The surface covered by the binder ran from the exposed side of a helix, through a short loop bearing a methionine, to neighbouring strands and a glycine-rich turn. It belonged to the S4 domain-containing protein YaaA from Thermodesulfobacteriota, and the binder was an antibody Fv.

Target sequence: MKIDTEFIKLDSFLKAVDVVCSGGEAKIIISEGMVSVNGEVELRRGRKLRPGDRVELGGNSFEVE

Starting Fv: VH: EVQLVQSGAEVKKPGSSVKVSCKASGGSFSTHITSWVRQAPGQGLEWMGGILPIFDLINYAQKFQGRVTITADESTSTAYMELSSLRSEDTAVYYCARPEEGGEGLRIWGQGTLVTVSS VL: NFMLTQPHSVSESPGKTVTISCTRSSGSIRAGLVYWYQQRPGSAPTTVIYRFDERPSGVPDRFSGSIDSSSNSASLTISGLKTEDEADYYCQSMDISLLAYVFGGGTKLTVL

Modelled complex:
């Protein structure tokens, strides 16, 4: 997914790639330890993602571009 | 604190089904994963599956796919696990477990439900 | 899909230190949170370490958790061993691709 900004927060990214419908849904999924960034579990909904970062959940992988 | 109370022990015949309940109290039921874990006599812990009720998100361990059904009733804060086509090797203690409030993992455990499958 | 491998048994004398390993077969040990459970005979498991290295209230500080990326493993370390520490110990993590929990095979700790 391409971004026009320097970074995107993880919860906004999950919403933007249509994994969740809202930031509240993203918070729940992230807080349950269901999301990894660059191969490591991420619990911070505000994690800053930059071009080249990879997000994984449920067998799906999404790149920030 | 969150507590999990399970239904009582059951004795079943091969080929039948069992449905174990897990009632949660003292916490937010719908926003946390409730998992089912079993332990056969003298064996290790085995994750069977789990449910995140708010999204109706249900996942099963591959070994149990097709035989296990996990459900939740949000109005009673109760999770259920039904295991069908029972065999003698399904004799085990069945646990439910969930995170503490706002947490993750299997922090809080039910007391366990012994299911004995014998002819 | 990964497995978590633990030694089948470990033993050590009272007052000494033991370390129980938990090695992940594929993907990074950091890809899912690691938990450690103690189980005494006839009882439900209880958590002794969560989130790799955090200790729940009521767990003695002689219990500690760590991870080692080079060996792709987690470890439970128990210092000042007591006879009451004799139990089975399990590690557990999440397979994020399957959204499934994975347990290690368990380690029987004997305090001689």

Residues are numbered sequentially along each chain, without an antibody numbering scheme. Binder residues are marked heavy-chain or light-chain, and all others are the target's. Structures and binding changes alike were computed, not measured, and reflect how a model rated each variant's interface.

At the start, heavy-chain Thr31, Ile33, Leu52, Phe55 and Glu104 covered the helix face formed by Glu25, Ile28, Ile29 and Glu32. The light chain lay across Met34, Val41, Leu43 and their neighbours. Light-chain Arg30, Ile96 and Ser97 made backbone-to-backbone hydrogen bonds with Val41, Gly58 and Gly59, respectively. Each round was built on, and compared with, the best design so far, called the incumbent.

In round 1, light-chain p.Leu99Trp was predicted to be beneficial. The leucine in CDR-L3 had rested against Met34 and Gly58. Tryptophan kept those contacts, reached Leu57 and hydrogen-bonded to the Met34 backbone, while heavy-chain Ile33 also met Met34. An indole offers both a broad nonpolar face and an NH donor, which probably suited this patch. The variant became the incumbent.

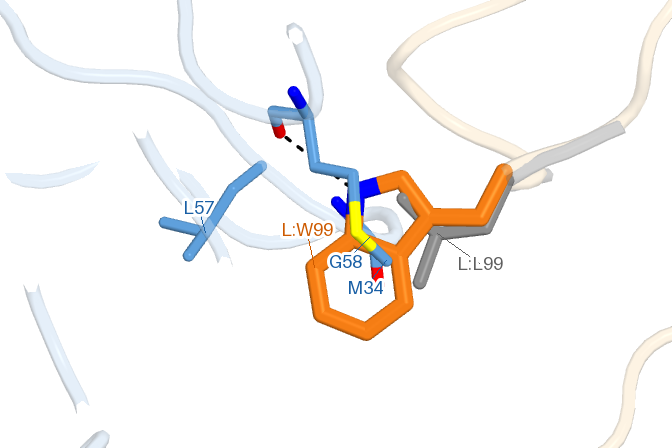
Light-chain p.Leu99Trp is shown with the old side chain in gray, the new one in orange, and target Met34, Leu57 and Gly58 in blue. Each close-up shows one of several predicted models, with close polar atoms joined by dashes; a bond that most other predictions lack is treated as absent in the text.

Round 2 introduced light-chain p.Trp99Val and gave a predicted loss. Valine touched only Met34, and heavy-chain Ile33 lost its contact with that residue. A short, branched side chain cannot donate the hydrogen bond and apparently could not reach Leu57 or Gly58. Tryptophan stayed.

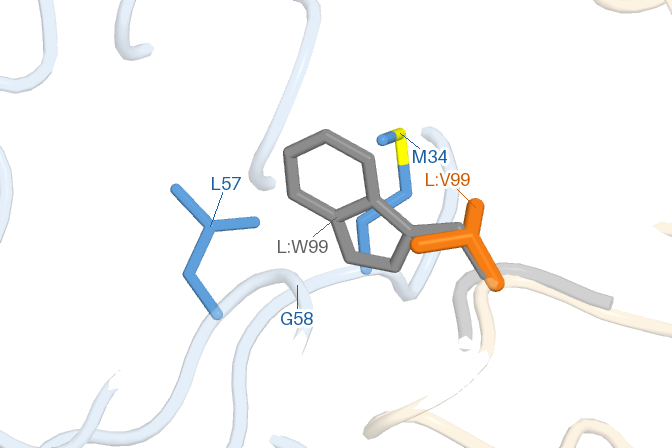
Light-chain p.Trp99Val is shown beside target Met34, Leu57 and Gly58.

Round 3 paired heavy-chain p.Leu57Phe with light-chain p.Arg51Val, a combination predicted to be deleterious. The phenylalanine in CDR-H2 lay against Met34, which leucine had only grazed, but the valine in CDR-L2 gave up most of arginine's contact with Leu43. Light-chain Trp99 also lost its hydrogen bond and its contacts with Leu57 and Gly58. Neither substitution could be blamed alone, and both were dropped.

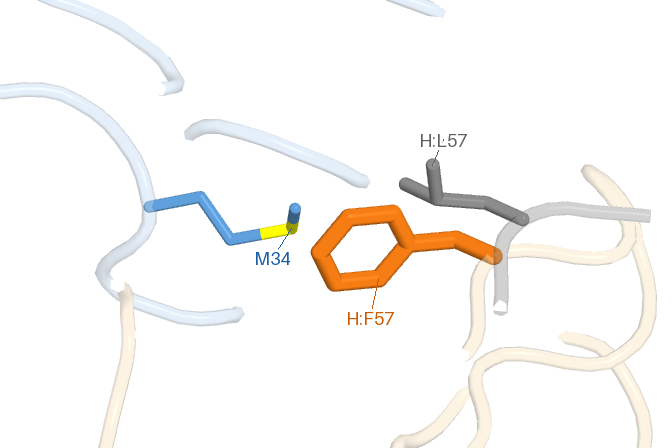
Heavy-chain p.Leu57Phe is shown next to target Met34.

Light-chain p.Ala31Val, in round 4, brought a predicted loss. The CDR-L1 alanine had sat just within reach of Ser36, Gly39, Glu40 and Val41. Valine pressed against Gly39 and made a backbone hydrogen bond with Val41, but light-chain Arg30 left Glu40, heavy-chain Ile54 left Ile28, and light-chain Trp99 lost its hydrogen bond. The extra bulk may have nudged the Fv out of position, and alanine was retained.

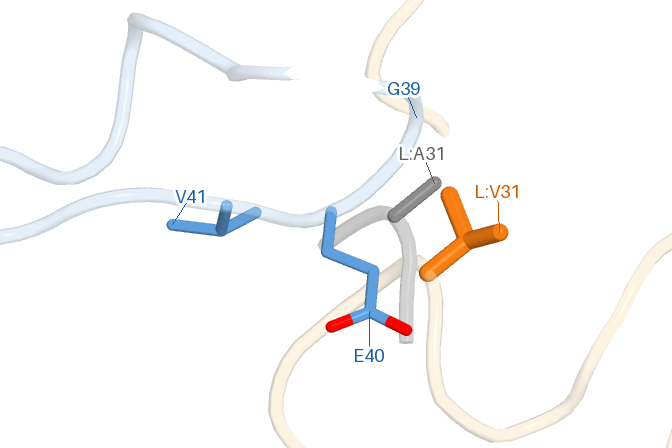
Light-chain p.Ala31Val is shown with target Gly39, Glu40 and Val41.

Round 5 combined heavy-chain p.Leu52Trp and light-chain p.Glu54Lys for a predicted gain. In CDR-H2, leucine had contacted Ile28, whereas tryptophan spanned Ile28, Ile29, Glu32 and Met34. The backbone of heavy-chain Gly103 gained hydrogen bonds to Ser31 and Glu32, although heavy-chain Thr31 and Ile33 let go of Ile28 and Glu32, respectively. Light-chain position 54 had no lasting target contact with either side chain. That made the tryptophan the likelier cause, though this round did not separate the two. Both entered the incumbent.

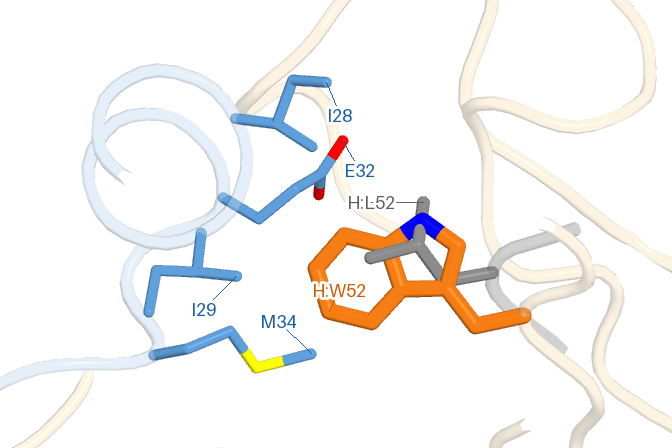
Heavy-chain p.Leu52Trp is shown among target Ile28, Ile29, Glu32 and Met34.

In round 6, the reversion light-chain p.Trp99Leu was predicted to be strongly deleterious. Leucine lay against Glu25 and Ile28, away from the tryptophan's site at Met34, Leu57 and Gly58, so the modelled pose had changed. Heavy-chain Trp52 also lost Ile29 and Glu32. The light-chain indole seemed to help set the orientation of the whole Fv, and it was kept.

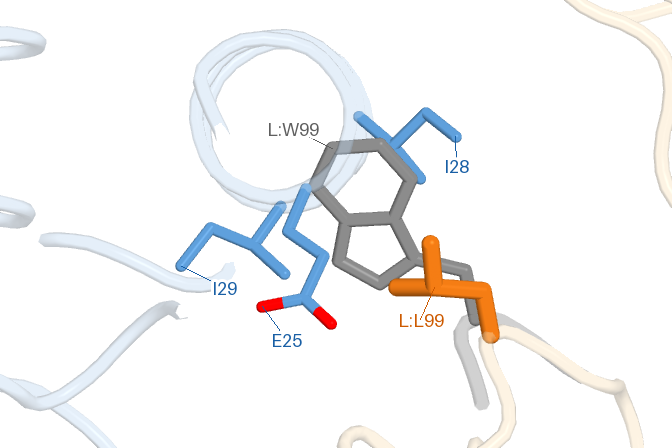
Light-chain p.Trp99Leu is shown near target Glu25, Ile28 and Ile29, with the old binder laid onto the new pose.

A large predicted loss followed heavy-chain p.Trp52Pro in round 7. Where tryptophan had bridged the helix and Met34, proline made no consistent contact, and heavy-chain Phe55 came away from Glu25 and Ile28. Proline removed a broad packing surface and may also have distorted CDR-H2 by restricting its backbone. The incumbent stood.

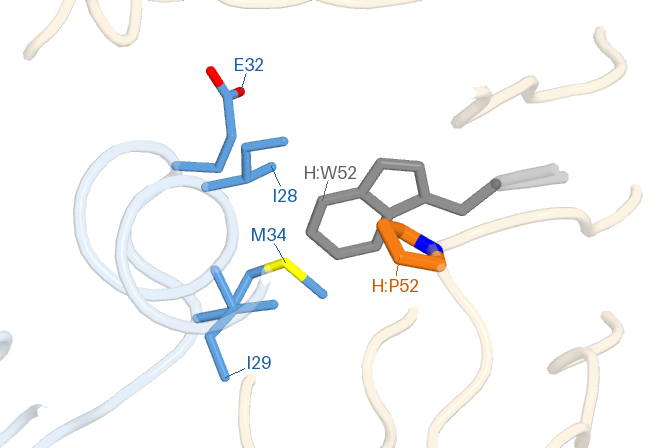
Heavy-chain p.Trp52Pro is shown with target Ile28, Ile29, Glu32 and Met34.

Round 8 tested heavy-chain p.Phe55Trp, which was predicted to be highly deleterious. This CDR-H2 position still met Glu25 and Ile29 but lost Ile28, which heavy-chain Thr31 picked up. The hydrogen bond from heavy-chain Gly103 to Ser31 also disappeared. The larger ring may have fitted poorly against the helix, and it was not retained.

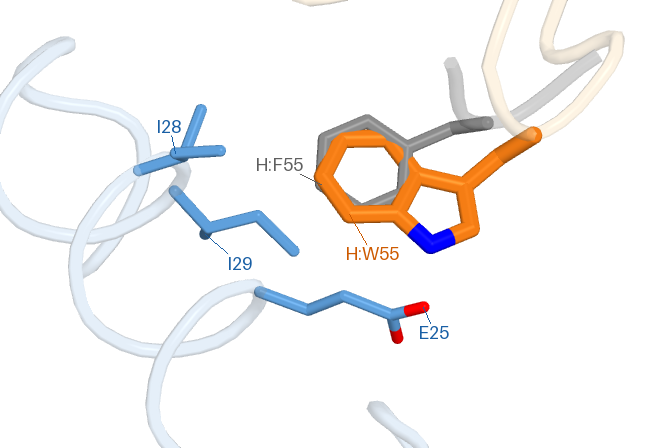
Heavy-chain p.Phe55Trp is shown beside target Glu25, Ile28 and Ile29.

Heavy-chain p.Phe55Leu, in round 9, was predicted to be roughly neutral. Like tryptophan, leucine kept Glu25 and Ile29 while losing Ile28, and the bond between heavy-chain Gly103 and Ser31 was again absent. Those losses therefore could not by themselves explain round 8, and a limit on side-chain size was the more plausible reading. Phenylalanine remained in the incumbent.

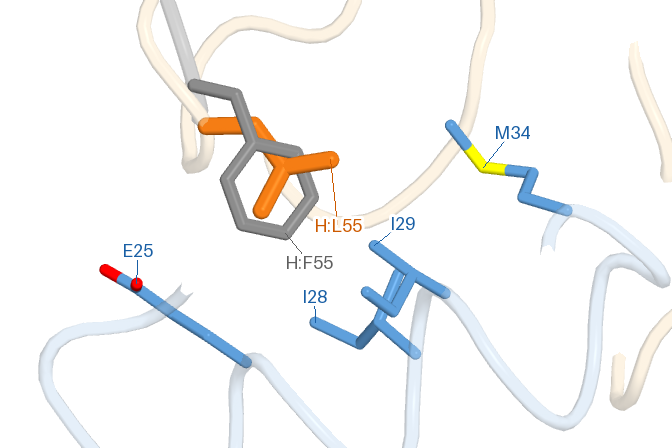
Heavy-chain p.Phe55Leu is shown with target Glu25, Ile28, Ile29 and Met34.

With light-chain p.Ala31Phe, round 10 produced a large predicted loss. The variant could not be placed reliably on the target, so its contacts could not be read. Taken with the valine result, this suggested that there was little room for more than alanine's methyl group beside Gly39, Glu40 and Val41. The substitution was discarded.

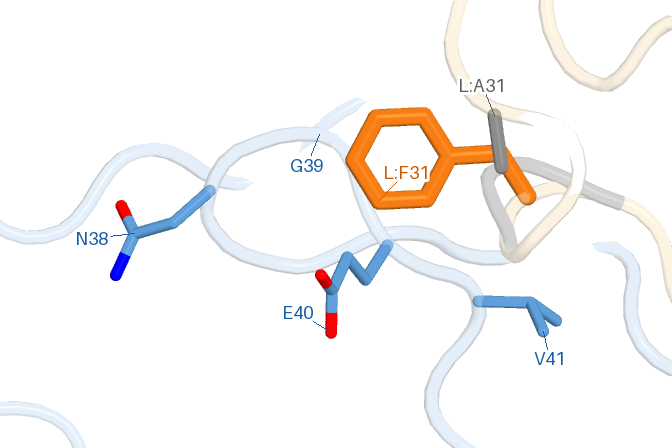
Light-chain p.Ala31Phe is shown near target Asn38, Gly39, Glu40 and Val41, with the variant laid onto the earlier design's pose.

In round 11, heavy-chain p.Gly103Gln was predicted to be severely deleterious. The CDR-H3 glycine had used its backbone to hydrogen-bond with Ser31 and Glu32, whereas glutamine merely brushed Glu32. Light-chain Leu33 lost Gly33, and light-chain Trp99 lost Gly58. Glycine probably allowed a close approach or a backbone shape that glutamine could not match, and it stayed.

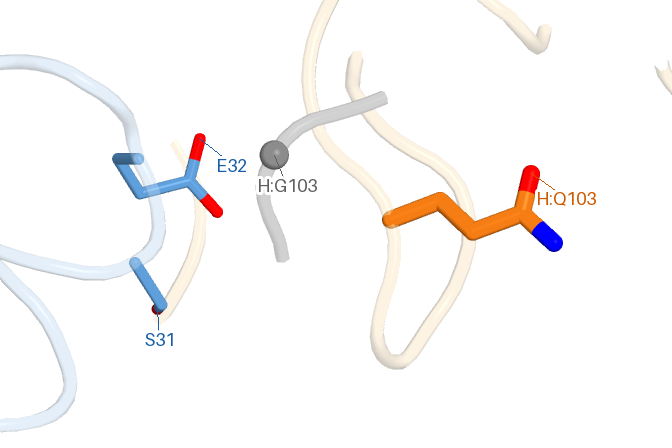
Heavy-chain p.Gly103Gln is shown next to target Ser31 and Glu32.

Round 12 made the neighbouring substitution, heavy-chain p.Gly102Glu, and yielded a predicted gain. Glycine had only skimmed Ser31 and Glu32, while glutamate settled against Ser31. The added contact may have outweighed the loss of the hydrogen bond between heavy-chain Gly103 and Ser31. No salt bridge was seen for the glutamate, so the contacts did not show whether its charge mattered. This variant became the incumbent.

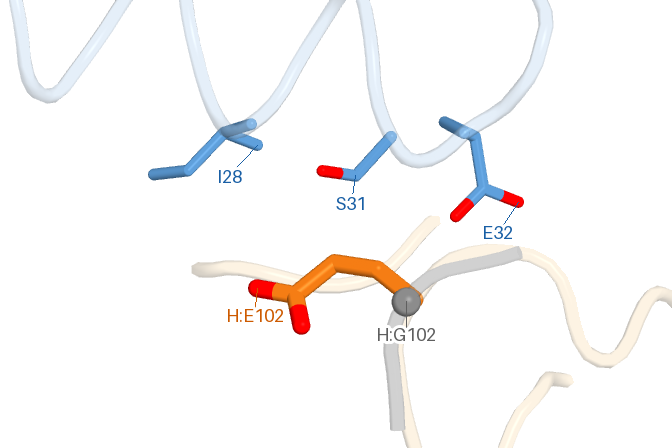
Heavy-chain p.Gly102Glu is shown with target Ile28, Ser31 and Glu32.

Light-chain p.Arg30Lys and p.Tyr35Gly came together in round 13 and were predicted to be about neutral. Lysine preserved arginine's contact with Glu40 and its backbone bond to Val41, as might be expected of a similarly long, basic residue. Glycine gave up the tyrosine's marginal contact with Glu32. Heavy-chain Gly103 regained its bond to Ser31, while light-chain Arg51 lost both a hydrogen bond to the Ser31 backbone and its contact with Leu43. These shifts may have cancelled out, and the incumbent was unchanged.

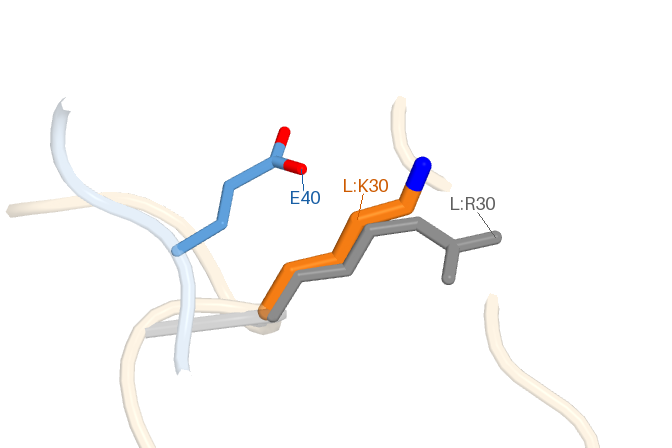
Light-chain p.Arg30Lys is shown beside target Glu40.

Round 14 joined heavy-chain p.Trp52Leu with light-chain p.Trp99Leu, and the result was a predicted loss. The heavy-chain leucine scarcely reached Ile28 and Met34. The light-chain leucine held Met34 and Gly58 but lacked the hydrogen bond and the Leu57 contact. Reduced coverage around Met34 was the likely cost, and both tryptophans were kept. The loss was milder than in round 6, perhaps because the light-chain leucine stayed at its original site here.

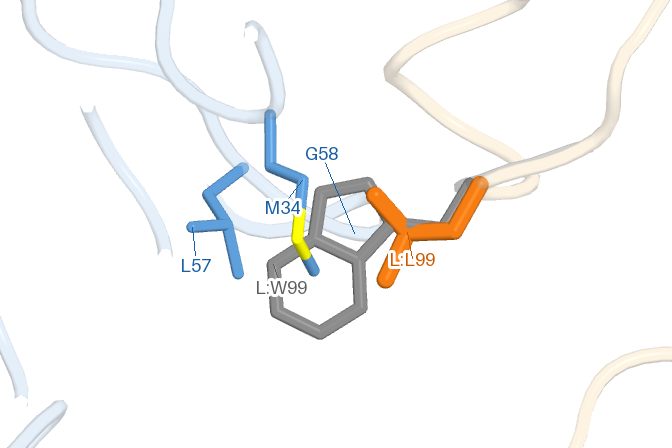
Light-chain p.Trp99Leu is shown with target Met34, Leu57 and Gly58.

In round 15, light-chain p.Ala31Val with light-chain p.Ser97Pro gave a large predicted loss. Valine again met Gly39 and bonded to Val41 through its backbone, and proline kept serine's backbone bond to Gly59. The contacts thus did not explain the outcome. Valine alone had been deleterious in an earlier incumbent, and proline may have added strain in CDR-L3. Neither was carried forward.

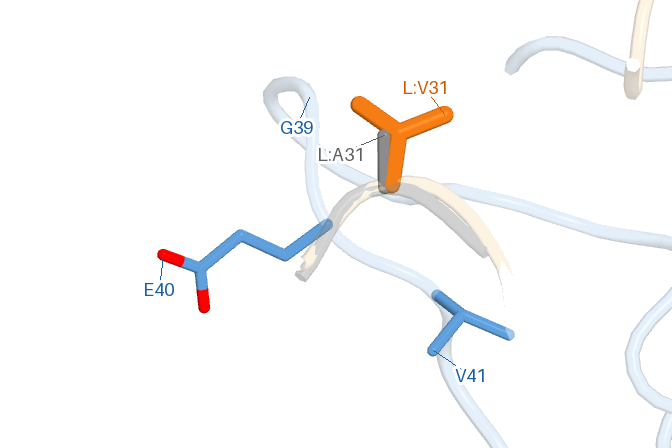
Light-chain p.Ala31Val is shown against target Gly39, Glu40 and Val41.

The best design overall was the incumbent from round 12, carrying heavy-chain p.Leu52Trp and p.Gly102Glu with light-chain p.Glu54Lys and p.Leu99Trp. It showed a large predicted gain over the start, and its interface was modelled with confidence.

Final Fv: VH: EVQLVQSGAEVKKPGSSVKVSCKASGGSFSTHITSWVRQAPGQGLEWMGGIWPIFDLINYAQKFQGRVTITADESTSTAYMELSSLRSEDTAVYYCARPEEEGEGLRIWGQGTLVTVSS VL: NFMLTQPHSVSESPGKTVTISCTRSSGSIRAGLVYWYQQRPGSAPTTVIYRFDKRPSGVPDRFSGSIDSSSNSASLTISGLKTEDEADYYCQSMDISLWAYVFGGGTKLTVL

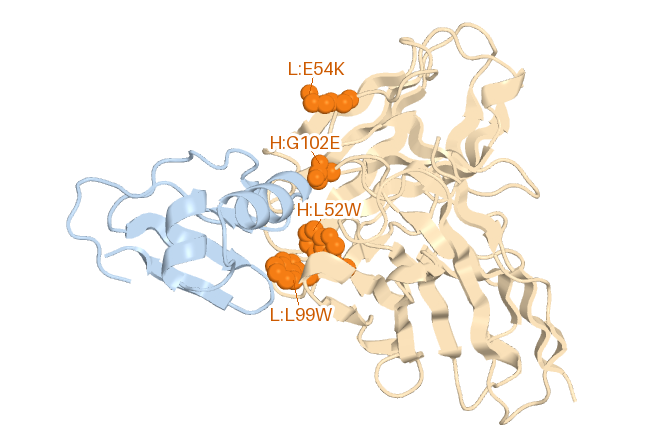
The whole final complex is shown with the target in pale blue, the binder in pale orange, and the side chains that differ from the start as orange spheres.

The predictions favored a binder that flanked Met34 with large aromatic side chains. Tryptophan at heavy-chain 52 linked that methionine to Ile28, Ile29 and Glu32 on the helix, while tryptophan at light-chain 99 bonded to its backbone and extended to Leu57 and Gly58. Along the helix, they favored phenylalanine or leucine at heavy-chain 55, glutamate over glycine at heavy-chain 102, and glycine at heavy-chain 103. The rest of the modelled interface rested on backbone hydrogen bonds from light-chain 30, 96 and 97, together with light-chain packing over Val41 and Leu43.

The changes to avoid, by the same predictions, were shrinking either tryptophan and adding bulk where space appeared tight: valine or phenylalanine for light-chain Ala31, tryptophan at heavy-chain 55, or glutamine at heavy-chain 103.